# Side chains at the interface of a CheW minibinder

The target was the chemotaxis protein CheW from Thermodesulfobacteriota.

Target sequence: MSSADIMAMHQYLTFTLGDELFALDIGWVKEILDNTNITRIPRMPDFIRGVINVREKAIPVIDLRLKFGMSGTVFTTNTCIIIAEVRTEGDFILIGLLADSVQEVLELEQDRIDPPPRMGSAVDTRFLIGLGKLNERFVLILDIGRVFSNEELSTARNAGGMATENMETVVSASACP

Starting minibinder: MPRRRRRIPRRIRRILQQLLRQVERYMRVLLRHNPDGRELLRSPYNQIRQMVDSGEYYDISGFRSFQRFLKSQLKAAQ

Backbone model:
Amino acid sequence: MSSADIMAMHQYLTFTLGDELFALDIGWVKEILDNTNITRIPRMPDFIRGVINVREKAIPVIDLRLKFGMSGTVFTTNTCIIIAEVRTEGDFILIGLLADSVQEVLELEQDRIDPPPRMGSAVDTRFLIGLGKLNERFVLILDIGRVFSNEELSTARNAGGMATENMETVVSASACP
Amino acid sequence: MPRRRRRIPRRIRRILQQLLRQVERYMRVLLRHNPDGRELLRSPYNQIRQMVDSGEYYDISGFRSFQRFLKSQLKAAQ
């Protein structure tokens, strides 16, 4: 592998939602969590599953399956939360992305990435950078900056902010299942 | 120190090990072109290696930072 090859490589974390293999640029990823109690926040869009507490920060958790029009995430021993750092309007927000499982880190050159399929995709093609080719399998490469509108990111930030301001209330709610 | 007892799940440990191997591969390429750079890489590499070996810490951003650093050094070597 040459230095030019390394400079052209992009690294992706691969994960599953249902039967589909997805990828997210590792540059967006801060952490991967496996088992976390999610506290619901009332009056949020259904794809905002709730918040988690990570080192005294309340991080909103997004159910990507719901965002993509699939049935909601069912929590299993393989379920992971991918903590992503998303830039918005000169600031950033940490969001947790529910995945049915995480798989591996994949390296791809950009010329291995085909344009998104025009039709027949399980996911809105506006959310995709493209299709990565893996031997006999494809991976749907997400552009996390396009998955959420500025309003949706603001709503997610508000969910985290509300949980922080109401720490006592959030703790009480999680204790009452 | 974290409140949680340390136990990184096997699936996440595999991800971290993959990232470490990728870092090591990039370092080998860089040092082939610039052998004198070994001392510059030693401390950041040891930090990443200790993170993986400890199994108590799973912060992907450290790998991102070091990979970005390695790519910048490869670009400067051109």

All structures and binding outcomes here were predicted by computation, and none was measured.

## Helix 1 and the segment around binder position 60

Round 1 paired Y26L with R32W in the binder's helix 1, and the modeled complex suggested looser binding than for the starting design. Binder Y26 had touched target I6 and hydrogen-bonded to target Q11 and E107; leucine kept only the I6 contact. Binder R32 had grazed target M1, while tryptophan found no steady partner. A nonpolar group beside polar target residues may have been costly, but the mutations were not separated.

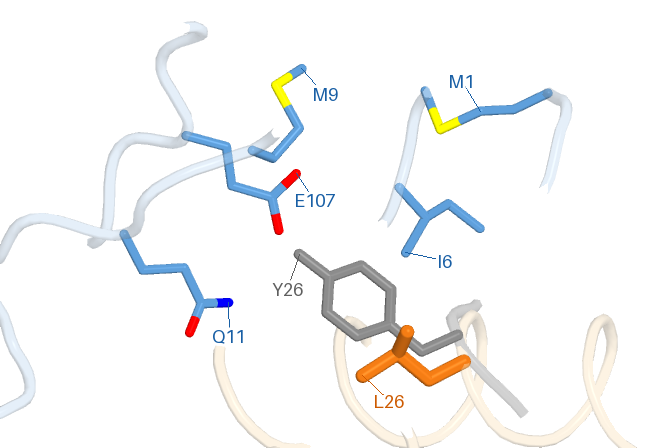
Y26L near target I6, Q11 and E107, with the old side chain gray, the new one orange and target residues blue. These views use one predicted model apiece and draw its polar contacts as dashes; the discussion ignores those that don't recur across predictions.

Round 2 combined R25Y in helix 1 with I60V in the loop before helix 3, probably at a loss in predicted affinity. Tyrosine traded the arginine's salt bridge with target E107 for contacts with target M1. Valine kept the isoleucine's backbone hydrogen bond to target K30 but no longer nestled against that residue. Either change could have contributed, and the starting design remained the incumbent.

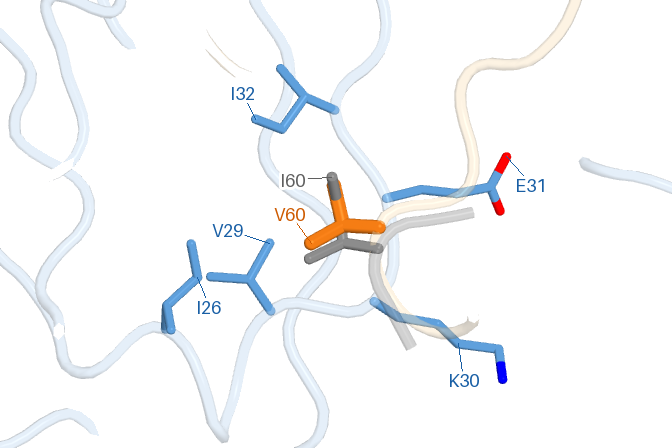
I60V beside target I26 and V29 through I32.

## The faces of helices 3 and 1

In round 3, R64H in helix 3 was neither a gain nor a loss in predicted binding. Arginine had lain against target I26 and G27, hydrogen-bonded to the G27 backbone and formed a salt bridge with target E85. Histidine retained only a contact with G27. Those polar bonds may have been worth little, as often happens where water competes for them.

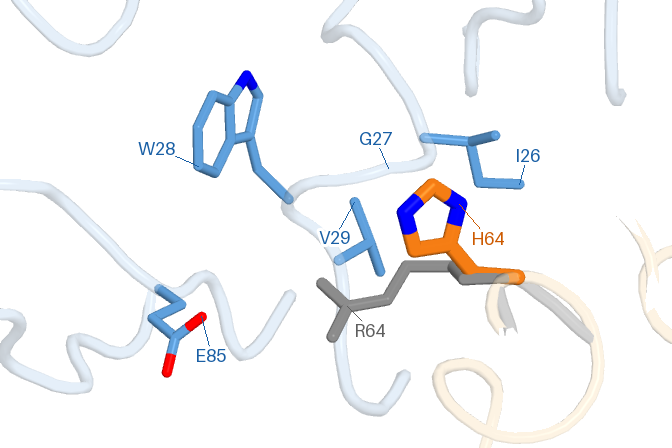
R64H near target I26, G27 and E85.

Round 4 introduced L19W in helix 1, and binding was expected to be comparable. Leucine had rested on target V105, and the larger ring also reached target I26. Binder R11 changed partners too, but neither difference brought a net benefit, so the incumbent stayed.

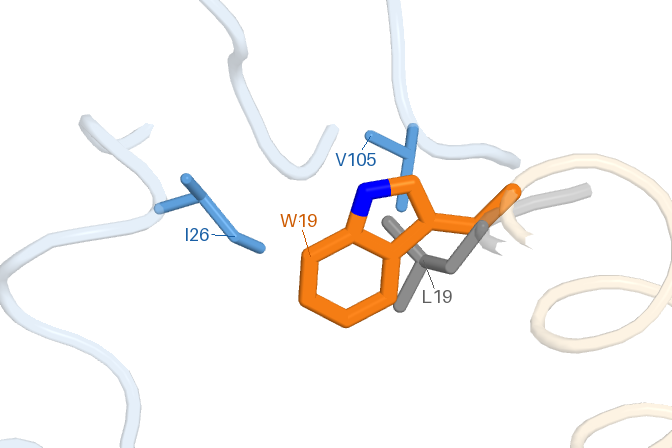
L19W beside target I26 and V105.

Round 5 tested R32T alone, which the prediction placed level with the incumbent. Removing the arginine's glancing contact with target M1 changed nothing else, suggesting that this binder position lay outside the working interface.

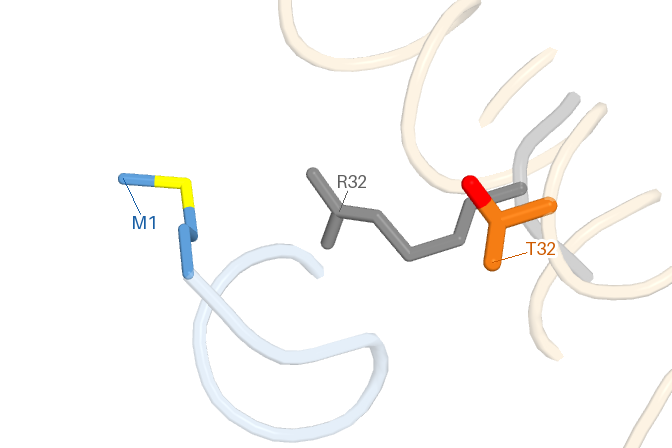
R32T near target M1.

In round 6, the modeled complex suggested that Q22I in helix 1 tightened binding. Glutamine had hydrogen-bonded to target Q11 and leaned on target E107; isoleucine fitted against both without that bond. Polar residues have nonpolar stretches too, and covering these with a branched hydrocarbon may have been worth more than the hydrogen bond. Q22I was carried forward in the new incumbent.

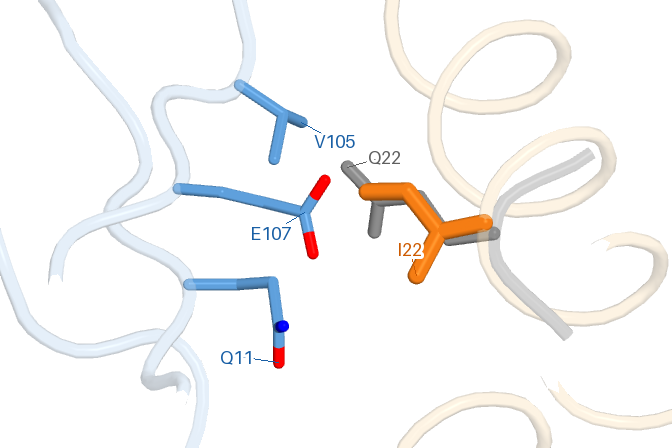
Q22I among target Q11, V105 and E107.

## The binder's loops and the helices beside them

Round 7 made D59E in the loop before helix 3, a probable loss in predicted affinity. Aspartate had only brushed target K30, whereas the longer glutamate formed a salt bridge with target R55. However, binder S61 lost its backbone hydrogen bond to K30, and binder I60 lost touch with target E31. Reaching the new partner may have pulled the loop away from the target's strand.

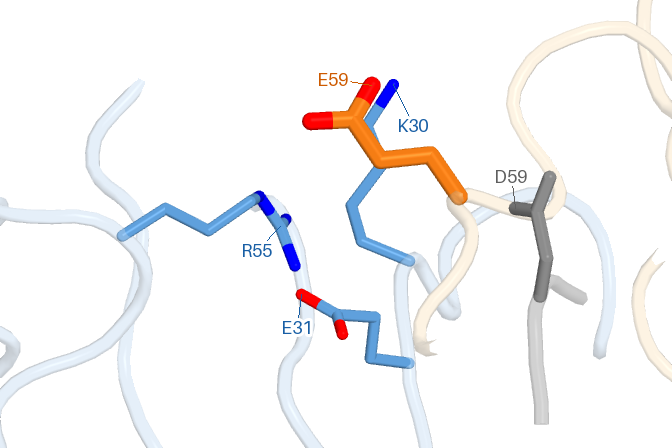
D59E near target K30, E31 and R55.

In round 8, R6K in the N-terminal loop and R11G in helix 1 together neither helped nor hurt predicted binding. Lysine preserved the arginine's salt bridge with target D34. Glycine gave up binder R11's hydrogen bond to target N78 and only skimmed target V102 and Q103. That bond appeared dispensable, and neither mutation was kept.

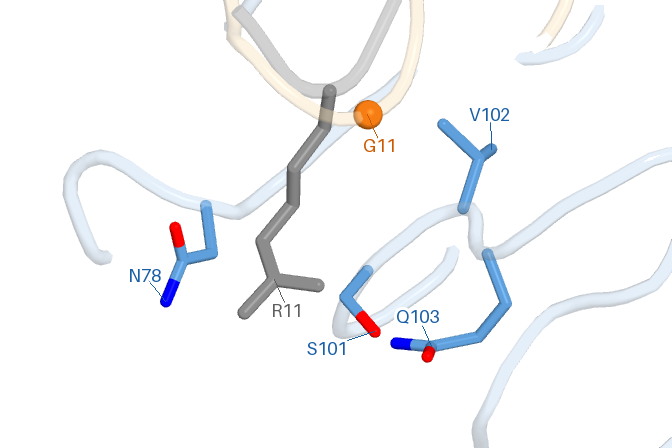
R11G near target N78, V102 and Q103.

Round 9 made Y26F, and binding was predicted to be poorer. Phenylalanine still met target I6 but lacked the hydroxyl that had bonded to target Q11 and E107. As with the earlier leucine, a purely nonpolar side chain may have left those polar groups without partners.

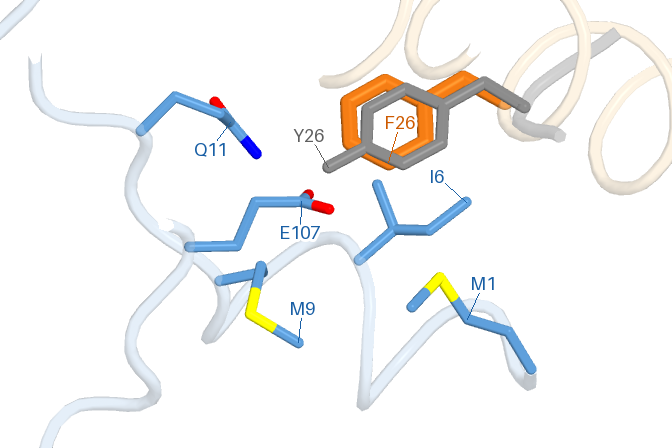
Y26F near target I6, Q11 and E107.

Round 10 joined R6Y in the N-terminal loop with K75R in helix 3, and the prediction put the pair level with the incumbent. Tyrosine lost the salt bridge with target D34 and made no lasting contact. Arginine lay against target M7 as lysine had, presumably because both offer a long hydrocarbon stem.

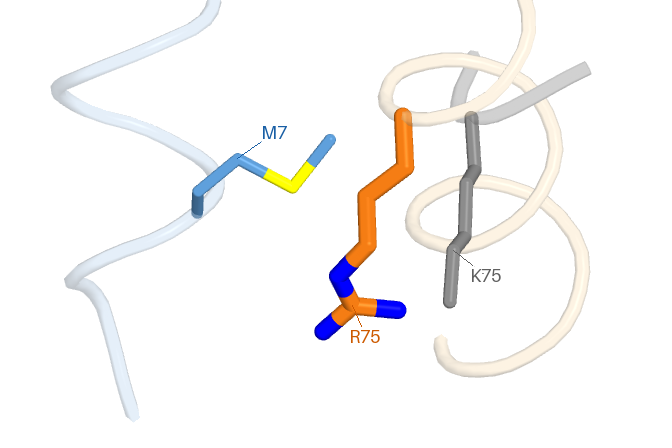
K75R beside target M7.

## Opposite the target's N-terminal helix

In round 11, the model suggested that R32I with K71W loosened binding. Neither residue at binder position 32 held a steady contact. In helix 3, tryptophan preserved the lysine's contacts with target I6 and M7 but lost its hydrogen bond to the backbone of target M9. That loss was the likelier cause, although K71W was never tested alone.

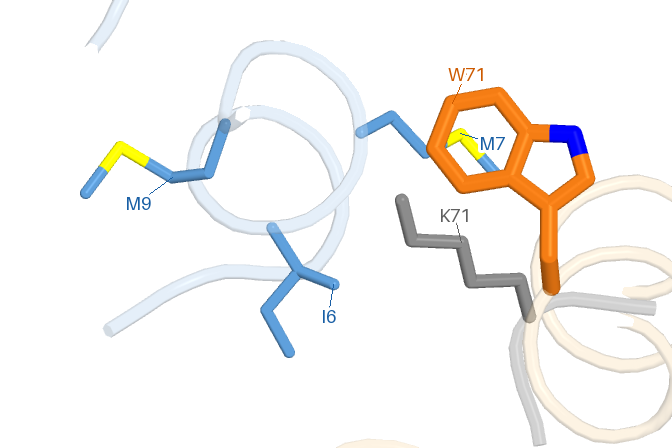
K71W near target I6, M7 and M9.

Round 12 combined V29I and R32E in helix 1, probably with no real difference in predicted affinity. Isoleucine kept the valine's contact with target I6 and added target M1, while binder position 32 stayed unengaged despite the charge reversal. Chain ends are often mobile, which may explain why reaching M1 brought no evident reward.

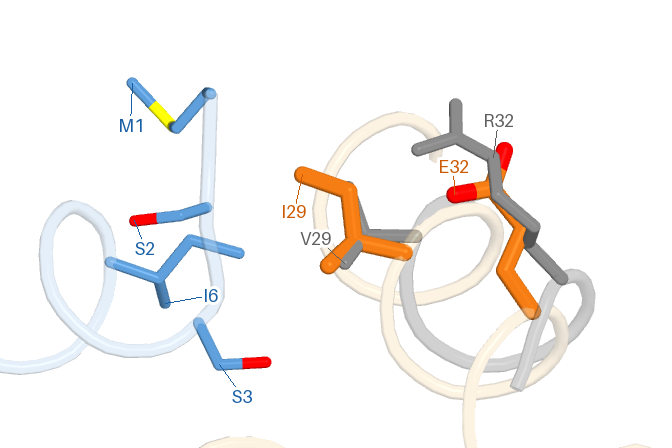
V29I and R32E near target M1, S3 and I6.

## Along the target's K30 to L33 strand

In round 13, I8A with Y58T, both in binder loops, improved on the incumbent in predicted binding. Binder position 8 had no steady contact before or after. Tyrosine had rested on target I32 and L33; threonine instead hydrogen-bonded to target E31 and paired its backbone with that of I32. Threonine favors extended backbones and may have helped the loop align with the strand, though its contribution was not isolated. Both mutations entered the incumbent.

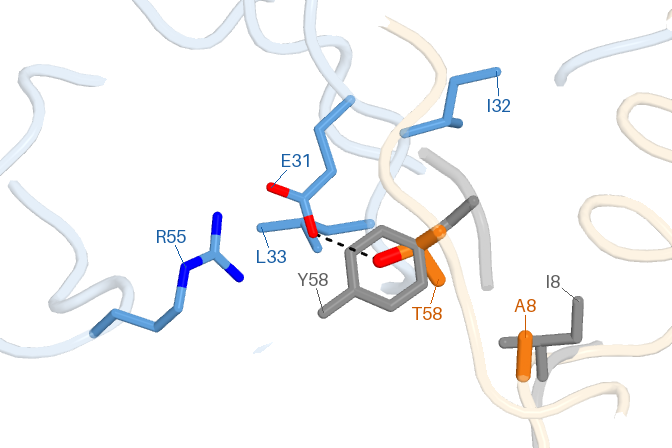
Y58T and I8A, with target E31, I32, L33 and R55.

Round 14 brought R32K and, at the start of helix 3, S61R, and binding was expected to be comparable. Lysine lost the arginine's faint contact with target M1. Binder S61 had made a backbone hydrogen bond to target K30; arginine instead lay alongside K30, bringing positive charge close to it and to target R55. Added contact may have offset the repulsion and the lost bond.

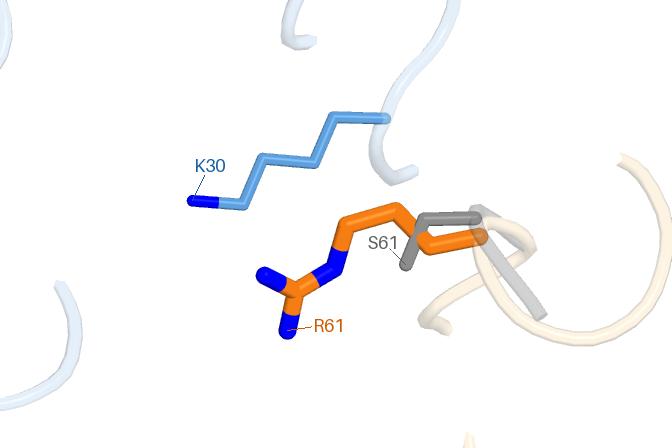
S61R beside target K30.

## Helix 1 and the loop at binder position 60

Round 15 paired Y26S with H33Q in helix 1, which the prediction placed above the incumbent. Serine kept contact with target I6 but gave up the tyrosine's contact with target M1 and its hydrogen bonds to target Q11 and E107. Glutamine hydrogen-bonded to target S3, which histidine had only grazed.

The tyrosine's bonds were therefore not essential in this setting. Unlike leucine or phenylalanine, a small polar residue might leave room for water to satisfy Q11 and E107. The credit could not be divided, and both mutations were carried forward.

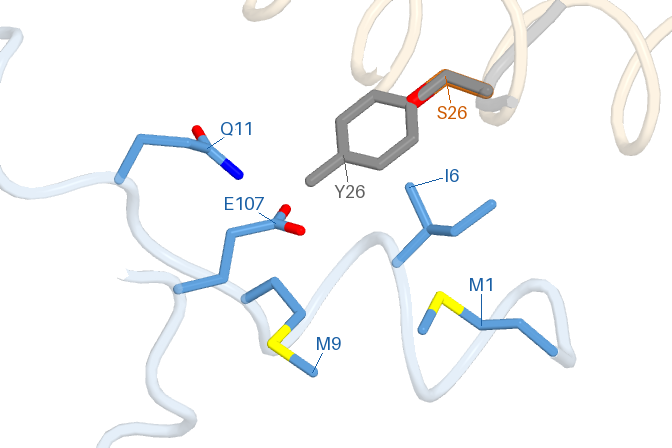
Y26S near target I6, Q11 and E107.

Round 16 tested I60V alone, and the modeled complex suggested no change in binding. Valine maintained the contacts with target I26 and V29 and the backbone bond to target K30, and also touched target I32. Either branched side chain seemed adequate. This pointed toward R25Y as the liability in round 2, although the surrounding design had since changed.

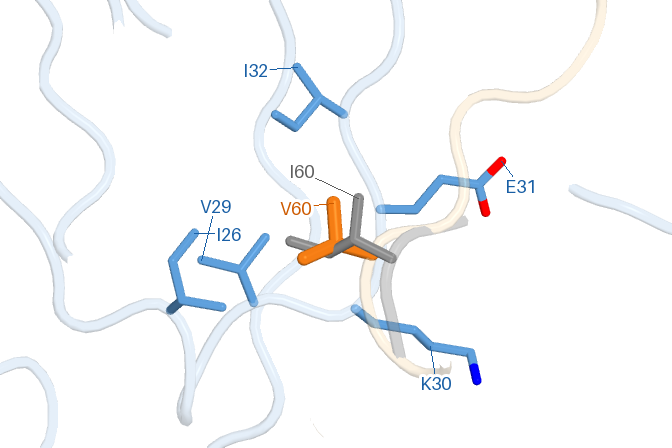
I60V among target I26, V29, K30 and I32.

Round 17 combined S26H with I60V, probably making no real difference to predicted affinity. Valine behaved as in the previous round. Histidine kept the serine's contact with target I6 and added a hydrogen bond to target E107. Its tolerance fitted the idea that binder position 26 needed polarity more than any particular bond.

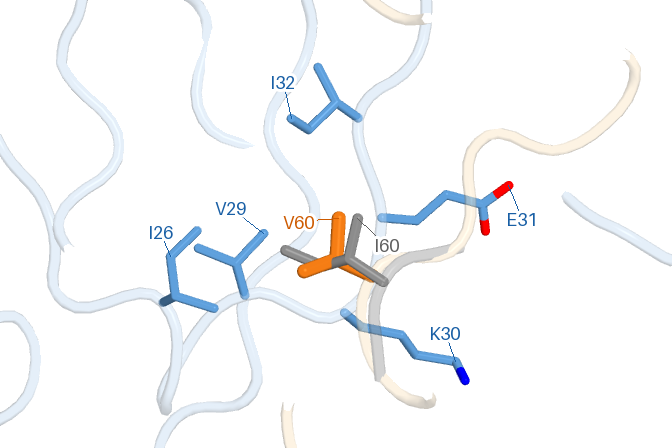
I60V with target I26 and V29 through I32.

In round 18, Q18E in helix 1 was neither a gain nor a loss in predicted binding. Glutamate preserved the glutamine's contact and backbone hydrogen bond with target V105. It also touched target E104, bringing like charges together without an evident net penalty. The incumbent was retained.

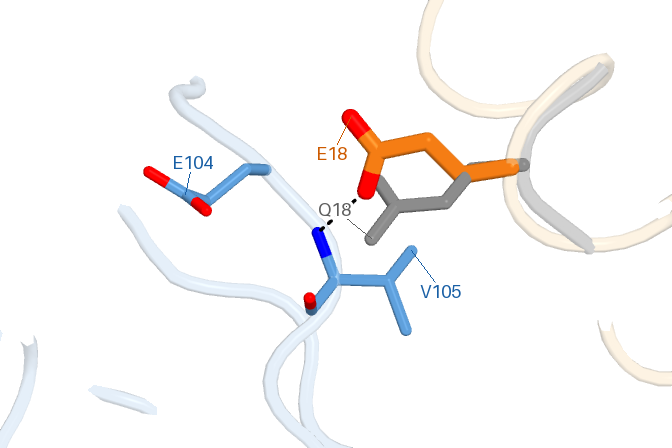
Q18E beside target E104 and V105.

## The whole interface

The best design came from round 15 and carried I8A, Q22I, Y26S, H33Q and Y58T. It was predicted to bind far better than the starting design, with a confidently modeled interface.

Final minibinder: MPRRRRRAPRRIRRILQQLLRIVERSMRVLLRQNPDGRELLRSPYNQIRQMVDSGEYTDISGFRSFQRFLKSQLKAAQ

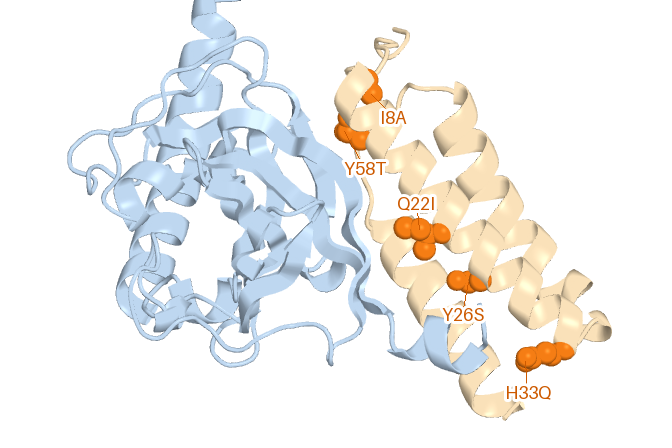
The final complex, with the target pale blue, the binder pale orange and side chains that differ from the start as orange spheres.

The predictions favored a nonpolar face on helix 1. Binder I12, I15 and L19, of which only L19 was varied, covered target L13, I32, L33, V102 and V105. Isoleucine at binder position 22, against target Q11 and E107, was the only gain traced to a single mutation. Nearby, the better designs had a polar residue at binder position 26 and kept R25 paired with target E107.

Along the target's K30 to I32 stretch, the models favored backbone pairing, with threonine at binder position 58 and isoleucine or valine at 60. At the target's N-terminal helix, they favored binder Q33 bonding to target S3, and binder K71 lying across target I6 and M7 while reaching the target's M9 backbone.

The predictions argued against purely nonpolar residues at binder position 26 and glutamate at 59, and less certainly against tyrosine at 25 and tryptophan at 71. Binder positions 6, 11, 32 and 64 appeared permissive, and extra bulk or a new salt bridge was no guarantee of a predicted gain.